# Designing an antibody Fv against a YdhG-like domain-containing protein

An arginine sits in a loop of the target, a YdhG-like domain-containing protein from Actinomycetes, directly beside an oppositely charged glutamate. The starting antibody Fv covers this pair and a nearby hydrophobic patch on the target's helices. All structures and effects on binding described here come from computation, not from measurement.

Target sequence: MAKFANVDDYIAALPENLREVAVALRPIVNAALPGSIEAMYHASPTWSAGEAVGKNLVCLMKAYSSYVTFALWKGQLVDDESGRLEPSAREMAHVKLRSVGDIDADLFTGWLKQARDLESIATAR

Starting design: VH: QVQLVQSGAEVKKPGASVKVSCKASGYTYNMYIINWVRQAPGQGLEWMGWIFMYNGKTNYAQKVQGRVTMTADTSTSTAYMDLRSLRSDDTAVYYCARKDLDNDDIPMLVWGQGTTVTVSS VL: DIVMTQTPLSLSVTPGQPASISCKSSQSVEDLGGELLVYWYLQKPGQPPQLLIYKASNRLSGVPDRFSGSGSGTDFTLKISRVEAEDVGIYYCMQAASIPFTFGQGTKVEIK

The predicted pose of the binder on its target:
């Protein structure tokens, strides 16, 4: 199991079809979450809203053999009229991306902004 | 200390509805989930669903989907569970159980005292 | 739905002796970070359930150290090293890896 020091190296090491998905997804996440911390956390690229890696985690991407999982830590708590978010453990939800065509930038941006807002409200305490 | 205080016992006839309340004391912060769990006499625990108090988003167990509505009144820190078209096998103690979103480790820590609902003709 | 299967369903224990309760899940209960989302509750007579163990092996603050949880894969165990009279009740395992959250059938622990 390879460990990567940064998100650039993680993405560069992906097979081409999955790398294309990660390369397309990453700028959407960064545009939706300005000021978030992008870093490797538990062997996957993550985006944190808090002051340090792993504080108020918003989302992650994780590559598998045939798809990239895009997951939101509070994905079960955001509004998703598309029905594409599948429930995961805790309050997480995810979508599996097998190609760039599975990326819907406007939809994902909407999910990400809701999730960020939930993390901001939780942090205000 | 957060406490959950539930409404009193109810006796209903088949076909009626019941609405159980669960009031959180201690503070007004609404970043928490209220789970509803029931226990028929002499039986185990059955999760019915949850409501996120902040925005009212719900998830219901498929077994009760279509008959249950969970709502939140954030001004009074009170969750409600409304179960319709009651049957005798809905006779149970109904519990609310709270998850705080700043605690990733524990899905149901604080429990209400339970509300007995009896459905009989 | 993930089925949680407890054995035994009933346990009669001499005070001061150990007790062990097994819980098996029908599917994985791991999250993406490898945490095992299994929880152990005790329901004493006339009371709501109370949490003892979270994430398979972590004892909640205030729970006596005679209670311990363990497990891997789909197999989980609650142990009570020396059963006391106050430990009487029904023990439930629960998974929170997917909705619906599901409980085992319960294990009634009694004193002989």
């Amino acid at each position: 199991m390879a460990k990567f020091a940064n998100v650039d190296d993680y993405i560069a090491a992906l097979p081409e079809n999955l790398r294309e998905v990660a390369v397309a997804l990453r700028p959407i996440v960064n545009a939706a979450l300005p000021g978030s911390i992008e870093a490797m956390y538990h062997a996957s690229p993550t985006w944190s809203a808090g002051e340090a890696v792993g504080k108020n985690l918003v989302c992650l991407m994780k590559a598998y053999s045939s798809y990239v999982t895009f997951a939101l830590w509070k994905g079960q708590l955001v509004d998703d009229e598309s029905g594409r978010l599948e429930p995961s453990a805790r309050e997480m939800a995810h979508v599996k991306l097998r190609s760039v065509g599975d990326i819907d930038a406007d939809l994902f941006t909407g999910w990400l902004k809701q999730a960020r807002d939930l993390e901001s409200i939780a942090t205000a305490r | 200390q957060v406490q959950l205080v539930q409404s009193g016992a109810e006796v209903k006839k088949p076909g009626a509805s019941v609405k159980v309340s669960c009031k959180a004391s201690g503070y007004t912060y609404n970043m928490y989930i209220i789970n509803w769990v029931r226990q028929a006499p002499g039986q185990g625990l059955e999760w019915m669903g949850w409501i996120f108090m902040y925005n009212g988003k719900t998830n219901y167990a498929q077994k009760v989907q279509g008959r249950v509505t969970m709502t939140a009144d954030t001004s009074t820190s009170t969750a409600y569970m409304d179960l319709r078209s009651l049957r005798s096998d809905d006779t149970a103690v109904y519990y609310c159980a709270r998850k705080d979103l700043d605690n990733d480790d524990i899905p149901m820590l604080v429990w209400g005292q339970g509300t007995t609902v009896t459905v009989s003709s | 739905d993930i089925v949680m299967t407890q054995t035994p369903l009933s346990l009669s224990v001499t005070p001061g002796q150990p007790a062990s309760i097994s819980c098996k899940s029908s599917q994985s209960v791991e999250d993406l970070g490898g945490e095992l989302l299994v929880y152990w509750y005790l329901q004493k007579p006339g009371q709501p359930p109370q949490l003892l163990i979270y994430k398979a092996s972590n004892r909640l603050s205030g729970v006596p150290d005679r209670f311990s949880g363990s497990g891997s894969g789909t197999d989980f165990t609650l142990k009570i090293s020396r059963v006391e009279a106050e430990d009487v009740g029904i023990y439930y395992c629960m998974q929170a890896a997917s909705i619906p959250f599901t409980f085992g059938q319960g294990t009634k622990v009694e004193i002989k």

Binder residues carry the prefix VH or VL, and residues without a prefix belong to the target. Numbering runs sequentially along each chain and follows no antibody scheme. Each round mutates the working design, meaning the best so far, and is compared with it.

Round 1. VH K99 forms a salt bridge with E91, and VL L37 rests against A89 and R90. Is the VH K99H + VL L37F variant a stronger binder than the working design? Prediction: No, weaker, so both mutations are dropped. The histidine hydrogen-bonds to E91, while the phenylalanine keeps only R90. Trading a salt bridge for a bond from a mostly neutral side chain may be the cost, although the bulkier ring could also contribute.

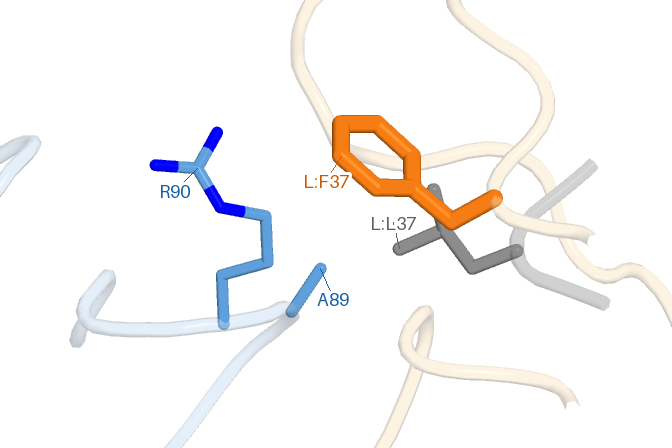
VL L37F beside A89 and R90, with the old side chain gray, the new one orange and target residues blue. These views use one predicted model apiece and draw its polar contacts as dashes; the text follows the consensus of the predictions, so the two can differ.

Round 2. VH Y54 lies against L118 and I121, while VH D104 makes a backbone hydrogen bond to R90 and sits near the similarly charged E91. How would you characterise the impact of VH Y54H + VH D104L on the bound state? Prediction: It is essentially unaltered, and the working design stays. The histidine only grazes the helix; the leucine keeps the backbone bond and removes the like-charge pairing. A loss and a gain may cancel.

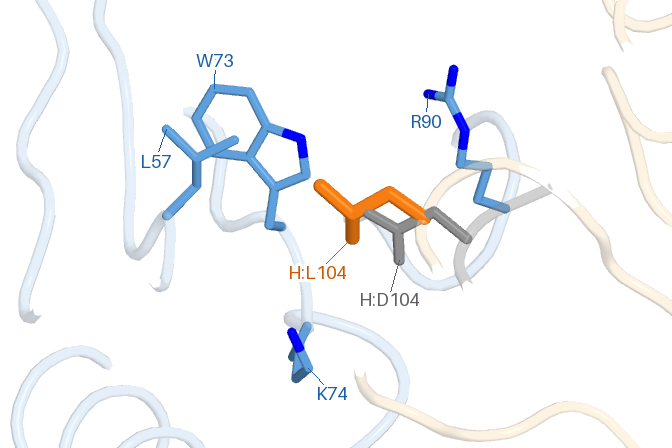
VH D104L with target residues L57, W73, K74 and R90.

Round 3. VH D105 makes only glancing contact with R90. Does VH D105N leave affinity intact? Prediction: Yes, it is about the same, and the mutation is not kept. The asparagine has no steady target contact, suggesting that this charge contributes little at this stage.

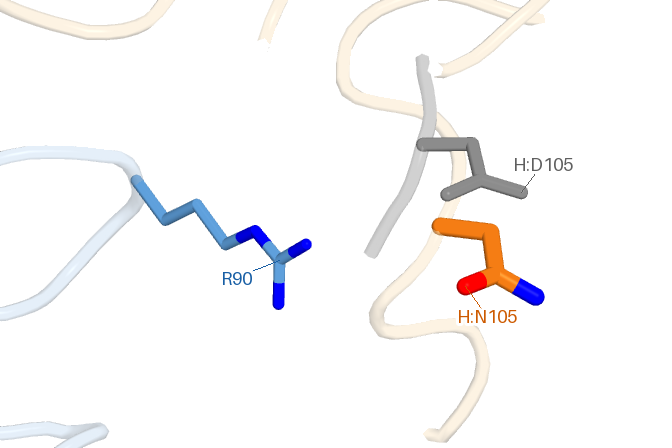
VH D105N near target R90.

Round 4. VH F52 sits against L77 and L118, and VL E35 brushes R90. In your opinion, does VH F52M + VL E35R push affinity up or down? Prediction: Down, by a large margin, and the pair is discarded. The methionine holds L77 but loses L118, and the new arginine puts positive charge close to R90. Repulsion is a plausible cause, though neither mutation is tested alone.

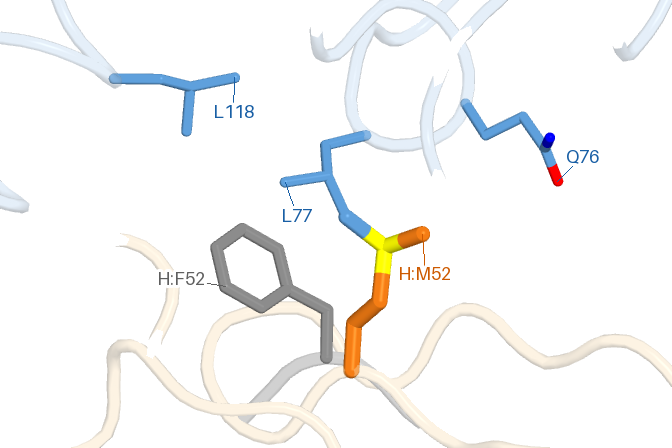
VH F52M with target residues Q76, L77 and L118.

Round 5. VH K99 both presses against E91 and pairs with its charge. How does the VH K99R variant compare with the working design in affinity? Prediction: It matches closely, so the lysine stays. Arginine preserves the packing and the salt bridge, and either positive side chain seems to serve.

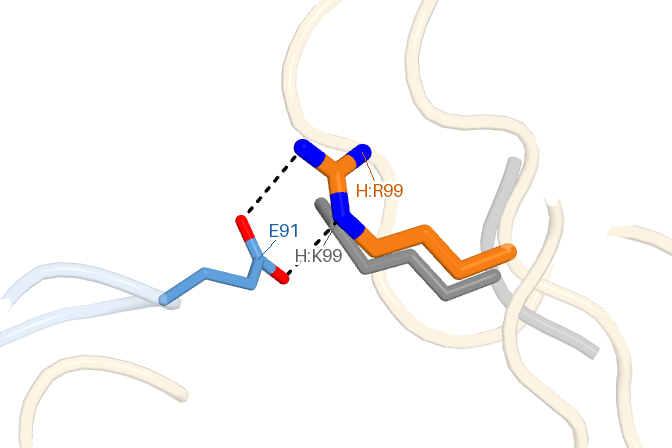
VH K99R beside target E91.

Round 6. VH I33, in CDR-H1, also leans on E91. Is the VH I33T variant a stronger binder? Prediction: No, weaker, and the isoleucine remains. Threonine gains a hydrogen bond to E91, but VH L101 loses L77 and VH D102 loses its salt bridge with R125. The larger, nonpolar isoleucine may support CDR-H3 in a way that the new bond cannot replace.

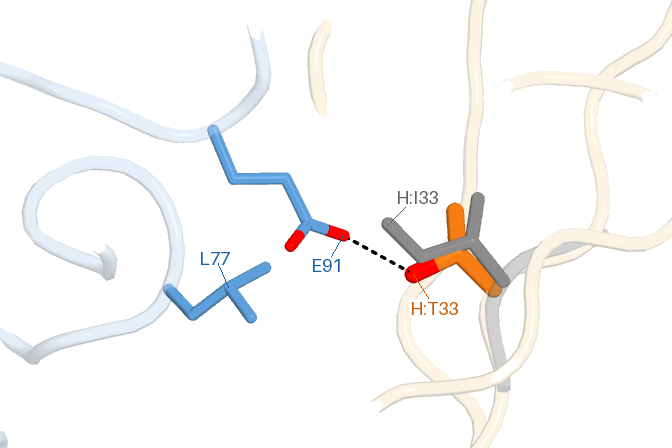
VH I33T with target residues L77 and E91.

Round 7. VH L101 nestles among K74, L77 and E91, and VL D31 forms a salt bridge with R90. What does VH L101R + VL D31N do to the bound state? Prediction: It is greatly destabilised, and neither mutation is kept. The variant cannot be placed reliably on the target, so there are no new contacts to interpret. Putting a charge into a packed position and neutralising a partner of R90 could both do harm.

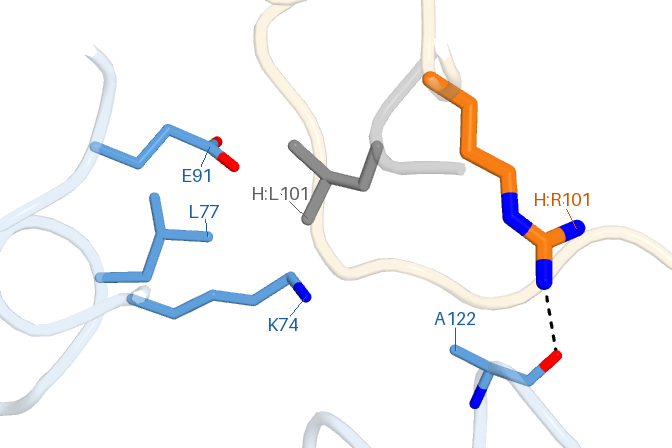
VH L101R with target residues K74, L77, E91 and A122.

Round 8. VL I99, in CDR-L3, just reaches Q76. Does VL I99L preserve affinity? Prediction: Yes, with no real gain, so the working design stands. Leucine touches Q76 just as lightly, as might be expected for a swap between isomers at a marginal contact.

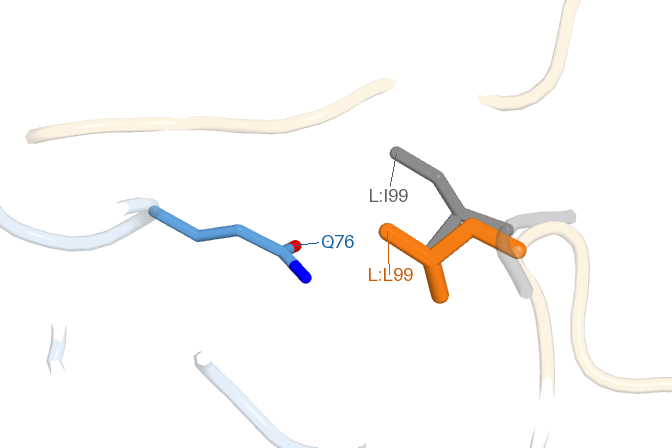
VL I99L near target Q76.

Round 9. VH D102 forms a salt bridge with R125, while VL F101 has no steady target contact. Would you expect VH D102R + VL F101Y to move affinity up or down? Prediction: Up, and this becomes the working design. The arginine gives up the salt bridge and lies against A122, while the tyrosine lightly touches R90 and E91. VL A96 gains a backbone-to-backbone hydrogen bond with R90, and VH K57 meets Q76. A closer fit to the target loop may outweigh the lost bridge, but the credit belongs to the pair.

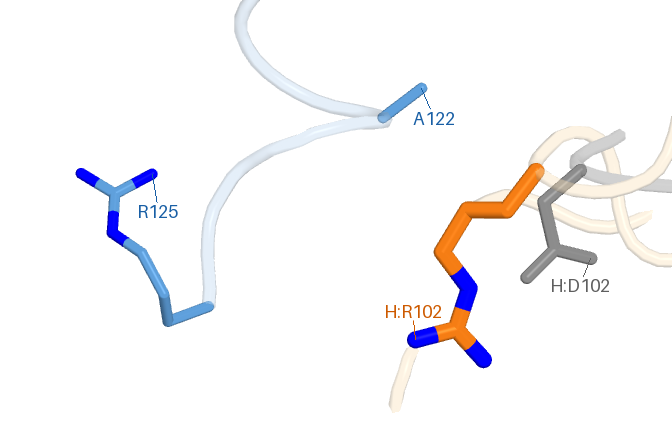
VH D102R with target residues A122 and R125.

Round 10. VH R102 now rests on A122, and VL Y101 skims R90 and E91. How does the affinity of VH R102L + VL Y101E compare with that of the working design? Prediction: It falls short, and the pair is set aside. The leucine contacts A122 and R125, but the glutamate finds no steady partner. VH D104 loses a salt bridge with K74, and VL A97 a backbone bond with A89. These indirect losses may explain the decline.

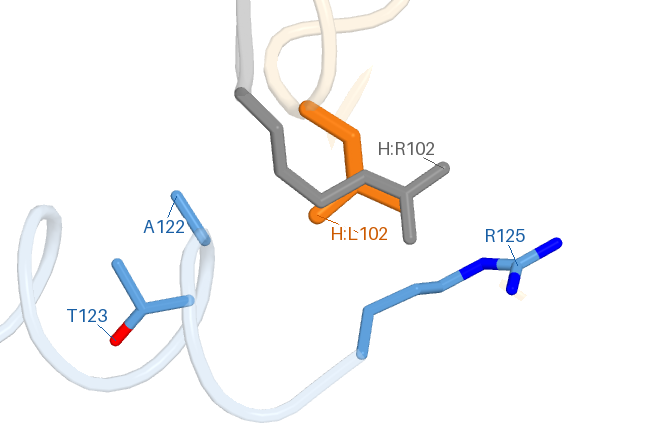
VH R102L with target residues A122, T123 and R125.

Round 11. In CDR-L1, VL D31 pairs with the charge of R90, and VL L32 lies against M92. Does VL D31Y + VL L32K make a stronger binder? Prediction: No, a far weaker one, which is discarded. The tyrosine hydrogen-bonds to W73 and contacts A89, R90 and M92, while the lysine scarcely reaches L60 and M92. R90 gains a salt bridge with VL E35 but loses the original one and its backbone bond with VL A96. The new contacts apparently cannot replace the old charge pairing and hydrophobic fit.

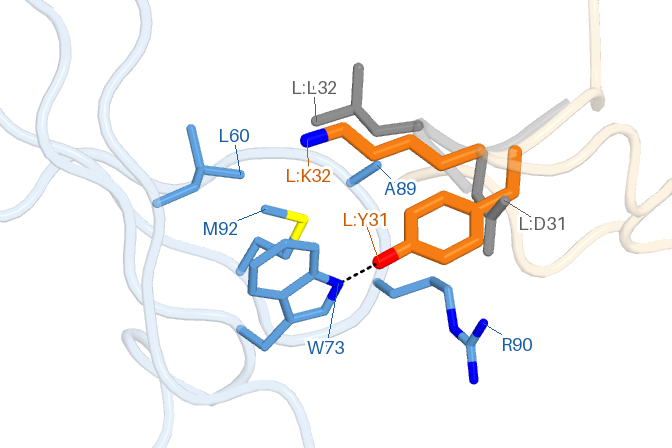
VL D31Y + VL L32K with target residues L60, W73, A89, R90 and M92, the old binder overlaid on the new pose.

Round 12. VL I99 still grazes Q76. How does VL I99L affect the bound state in the present working design? Prediction: It is essentially unaltered, and the isoleucine stays. Leucine now brushes P87 and S88 as well, while VH K57 slips off Q76 and VL L37 off A89. These shifts seem to matter little overall.

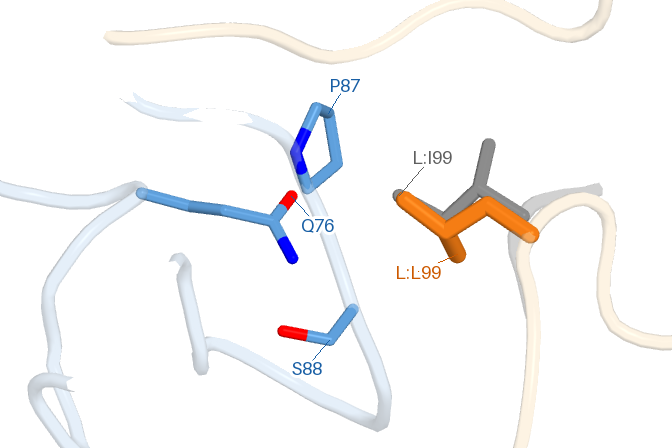
VL I99L with target residues Q76, P87 and S88.

Round 13. VL L37 sits against A89 and R90. Does VL L37V leave affinity unchanged? Prediction: No, affinity increases, and the mutation joins the working design. Valine keeps R90 and lets go of A89, while VL L32 gains contacts with T69 and H94. The shorter side chain may let CDR-L1 settle more closely onto the target.

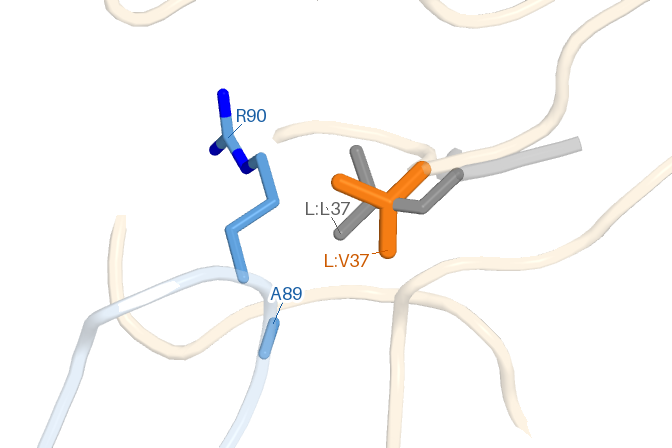
VL L37V beside target residues A89 and R90.

Round 14. VH N59 hydrogen-bonds to Q76, and VL A97 bonds backbone to backbone with A89. Which way do you think VH N59T + VL A97L pushes affinity? Prediction: Down, so neither mutation is kept. The threonine hardly reaches Q76, whereas the leucine retains the backbone bond. Losing the hydrogen bond to Q76 may outweigh contacts gained around A89 and R90, although the added bulk of leucine could also be responsible.

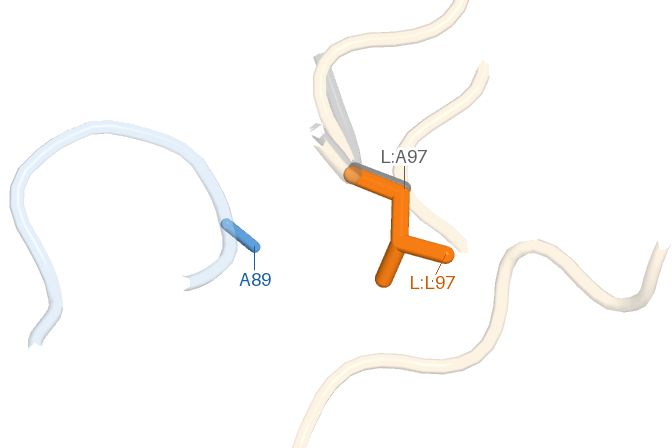
VL A97L beside target A89.

Round 15. VL G33 lies just within reach of H42, L60, W73 and M92, and VL A96 shares a backbone hydrogen bond with R90. How does VL G33I + VL A96S compare with the working design in affinity? Prediction: It comes out ahead, and both mutations are carried forward. The isoleucine fits against H42 and W73 and makes a backbone hydrogen bond to H42. The serine keeps the bond with R90, and VH D104 also engages W73. Filling the space beside the aromatic rings is a likely benefit, though the serine's share is unknown.

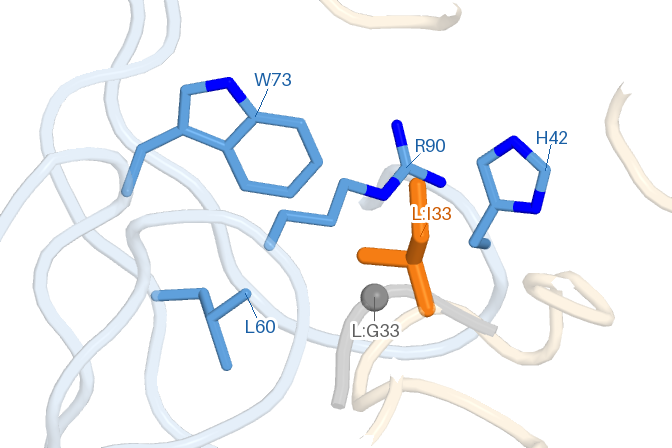
VL G33I with target residues H42, L60, W73 and R90.

Round 16. VH Y27, in CDR-H1, has only faint contact with R125. Is the VH Y27D variant a stronger binder? Prediction: No, equivalent, so the tyrosine stays. The aspartate makes no steady contact. An opposite charge seems to offer little when it fails to pair with the arginine.

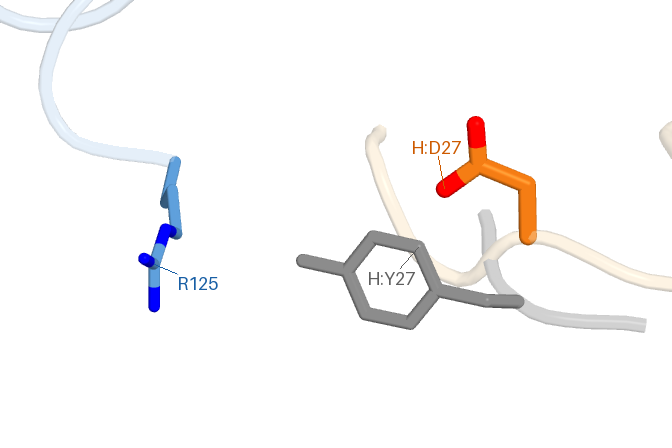
VH Y27D near target R125.

Round 17. VH F52, in CDR-H2, spans L77 and L118. How would you describe the effect of VH F52L on the bound state? Prediction: It is about as stable as before, and the phenylalanine is retained. Leucine keeps L77 and loses L118, as methionine does in round 4, while VL I99 gains contact with P87. The ring therefore seems dispensable, which points toward VL E35R as the cause of that earlier drop without proving it.

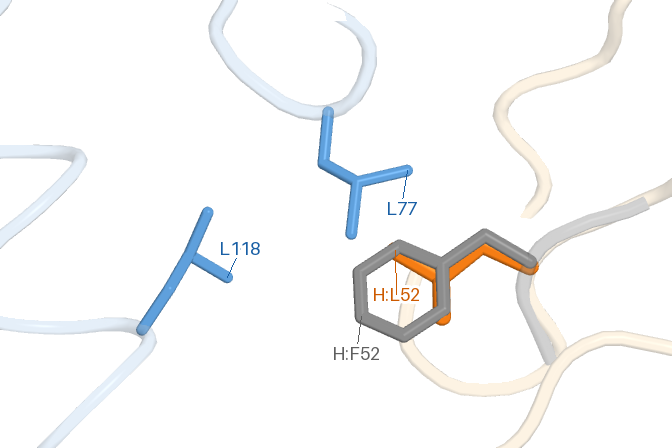
VH F52L with target residues L77 and L118.

The best design overall comes from round 15 and is predicted to bind far better than the start. It carries VH D102R + VL G33I + VL L37V + VL A96S + VL F101Y.

Final design: VH: QVQLVQSGAEVKKPGASVKVSCKASGYTYNMYIINWVRQAPGQGLEWMGWIFMYNGKTNYAQKVQGRVTMTADTSTSTAYMDLRSLRSDDTAVYYCARKDLRNDDIPMLVWGQGTTVTVSS VL: DIVMTQTPLSLSVTPGQPASISCKSSQSVEDLIGELVVYWYLQKPGQPPQLLIYKASNRLSGVPDRFSGSGSGTDFTLKISRVEAEDVGIYYCMQSASIPYTFGQGTKVEIK

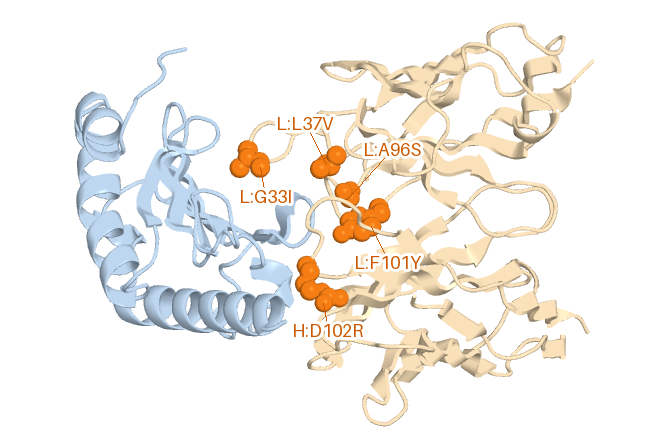
The whole final complex, with the target pale blue, the binder pale orange and side chains that differ from the start shown as orange spheres.

The predictions favor a binder that surrounds the target's charged loop with complementary partners. In the confidently modelled final interface, acidic VL D31, VL E35 and VH D105 pair with R90, while VL S96 and VL A97 bond to the backbones of R90 and A89. E91 is suited by lysine or arginine at VH 99, with a nonpolar isoleucine at VH 33, and acidic VH D104 pairs with K74.

Around these charges, the predictions favor well-fitted hydrophobic side chains: a compact valine at VL 37, leucine at VL 32 against M92 and, introduced together with VL S96, isoleucine at VL 33 against H42 and W73. VH M31, VH W50, VH F52, VH Y54 and VH L101 cover the helical patch around L77 and L118, with leucine tolerated at VH 52. VH N59 supplies a hydrogen bond to Q76, and VH R102 and VL Y101 are favored as a pair.

The largest predicted losses all come from paired mutations that remove an acid near R90 from CDR-L1 while adding a positive charge to the interface, so that combination is the main thing to avoid. The predictions also discourage trading hydrophobic packing for a polar contact at VH 33.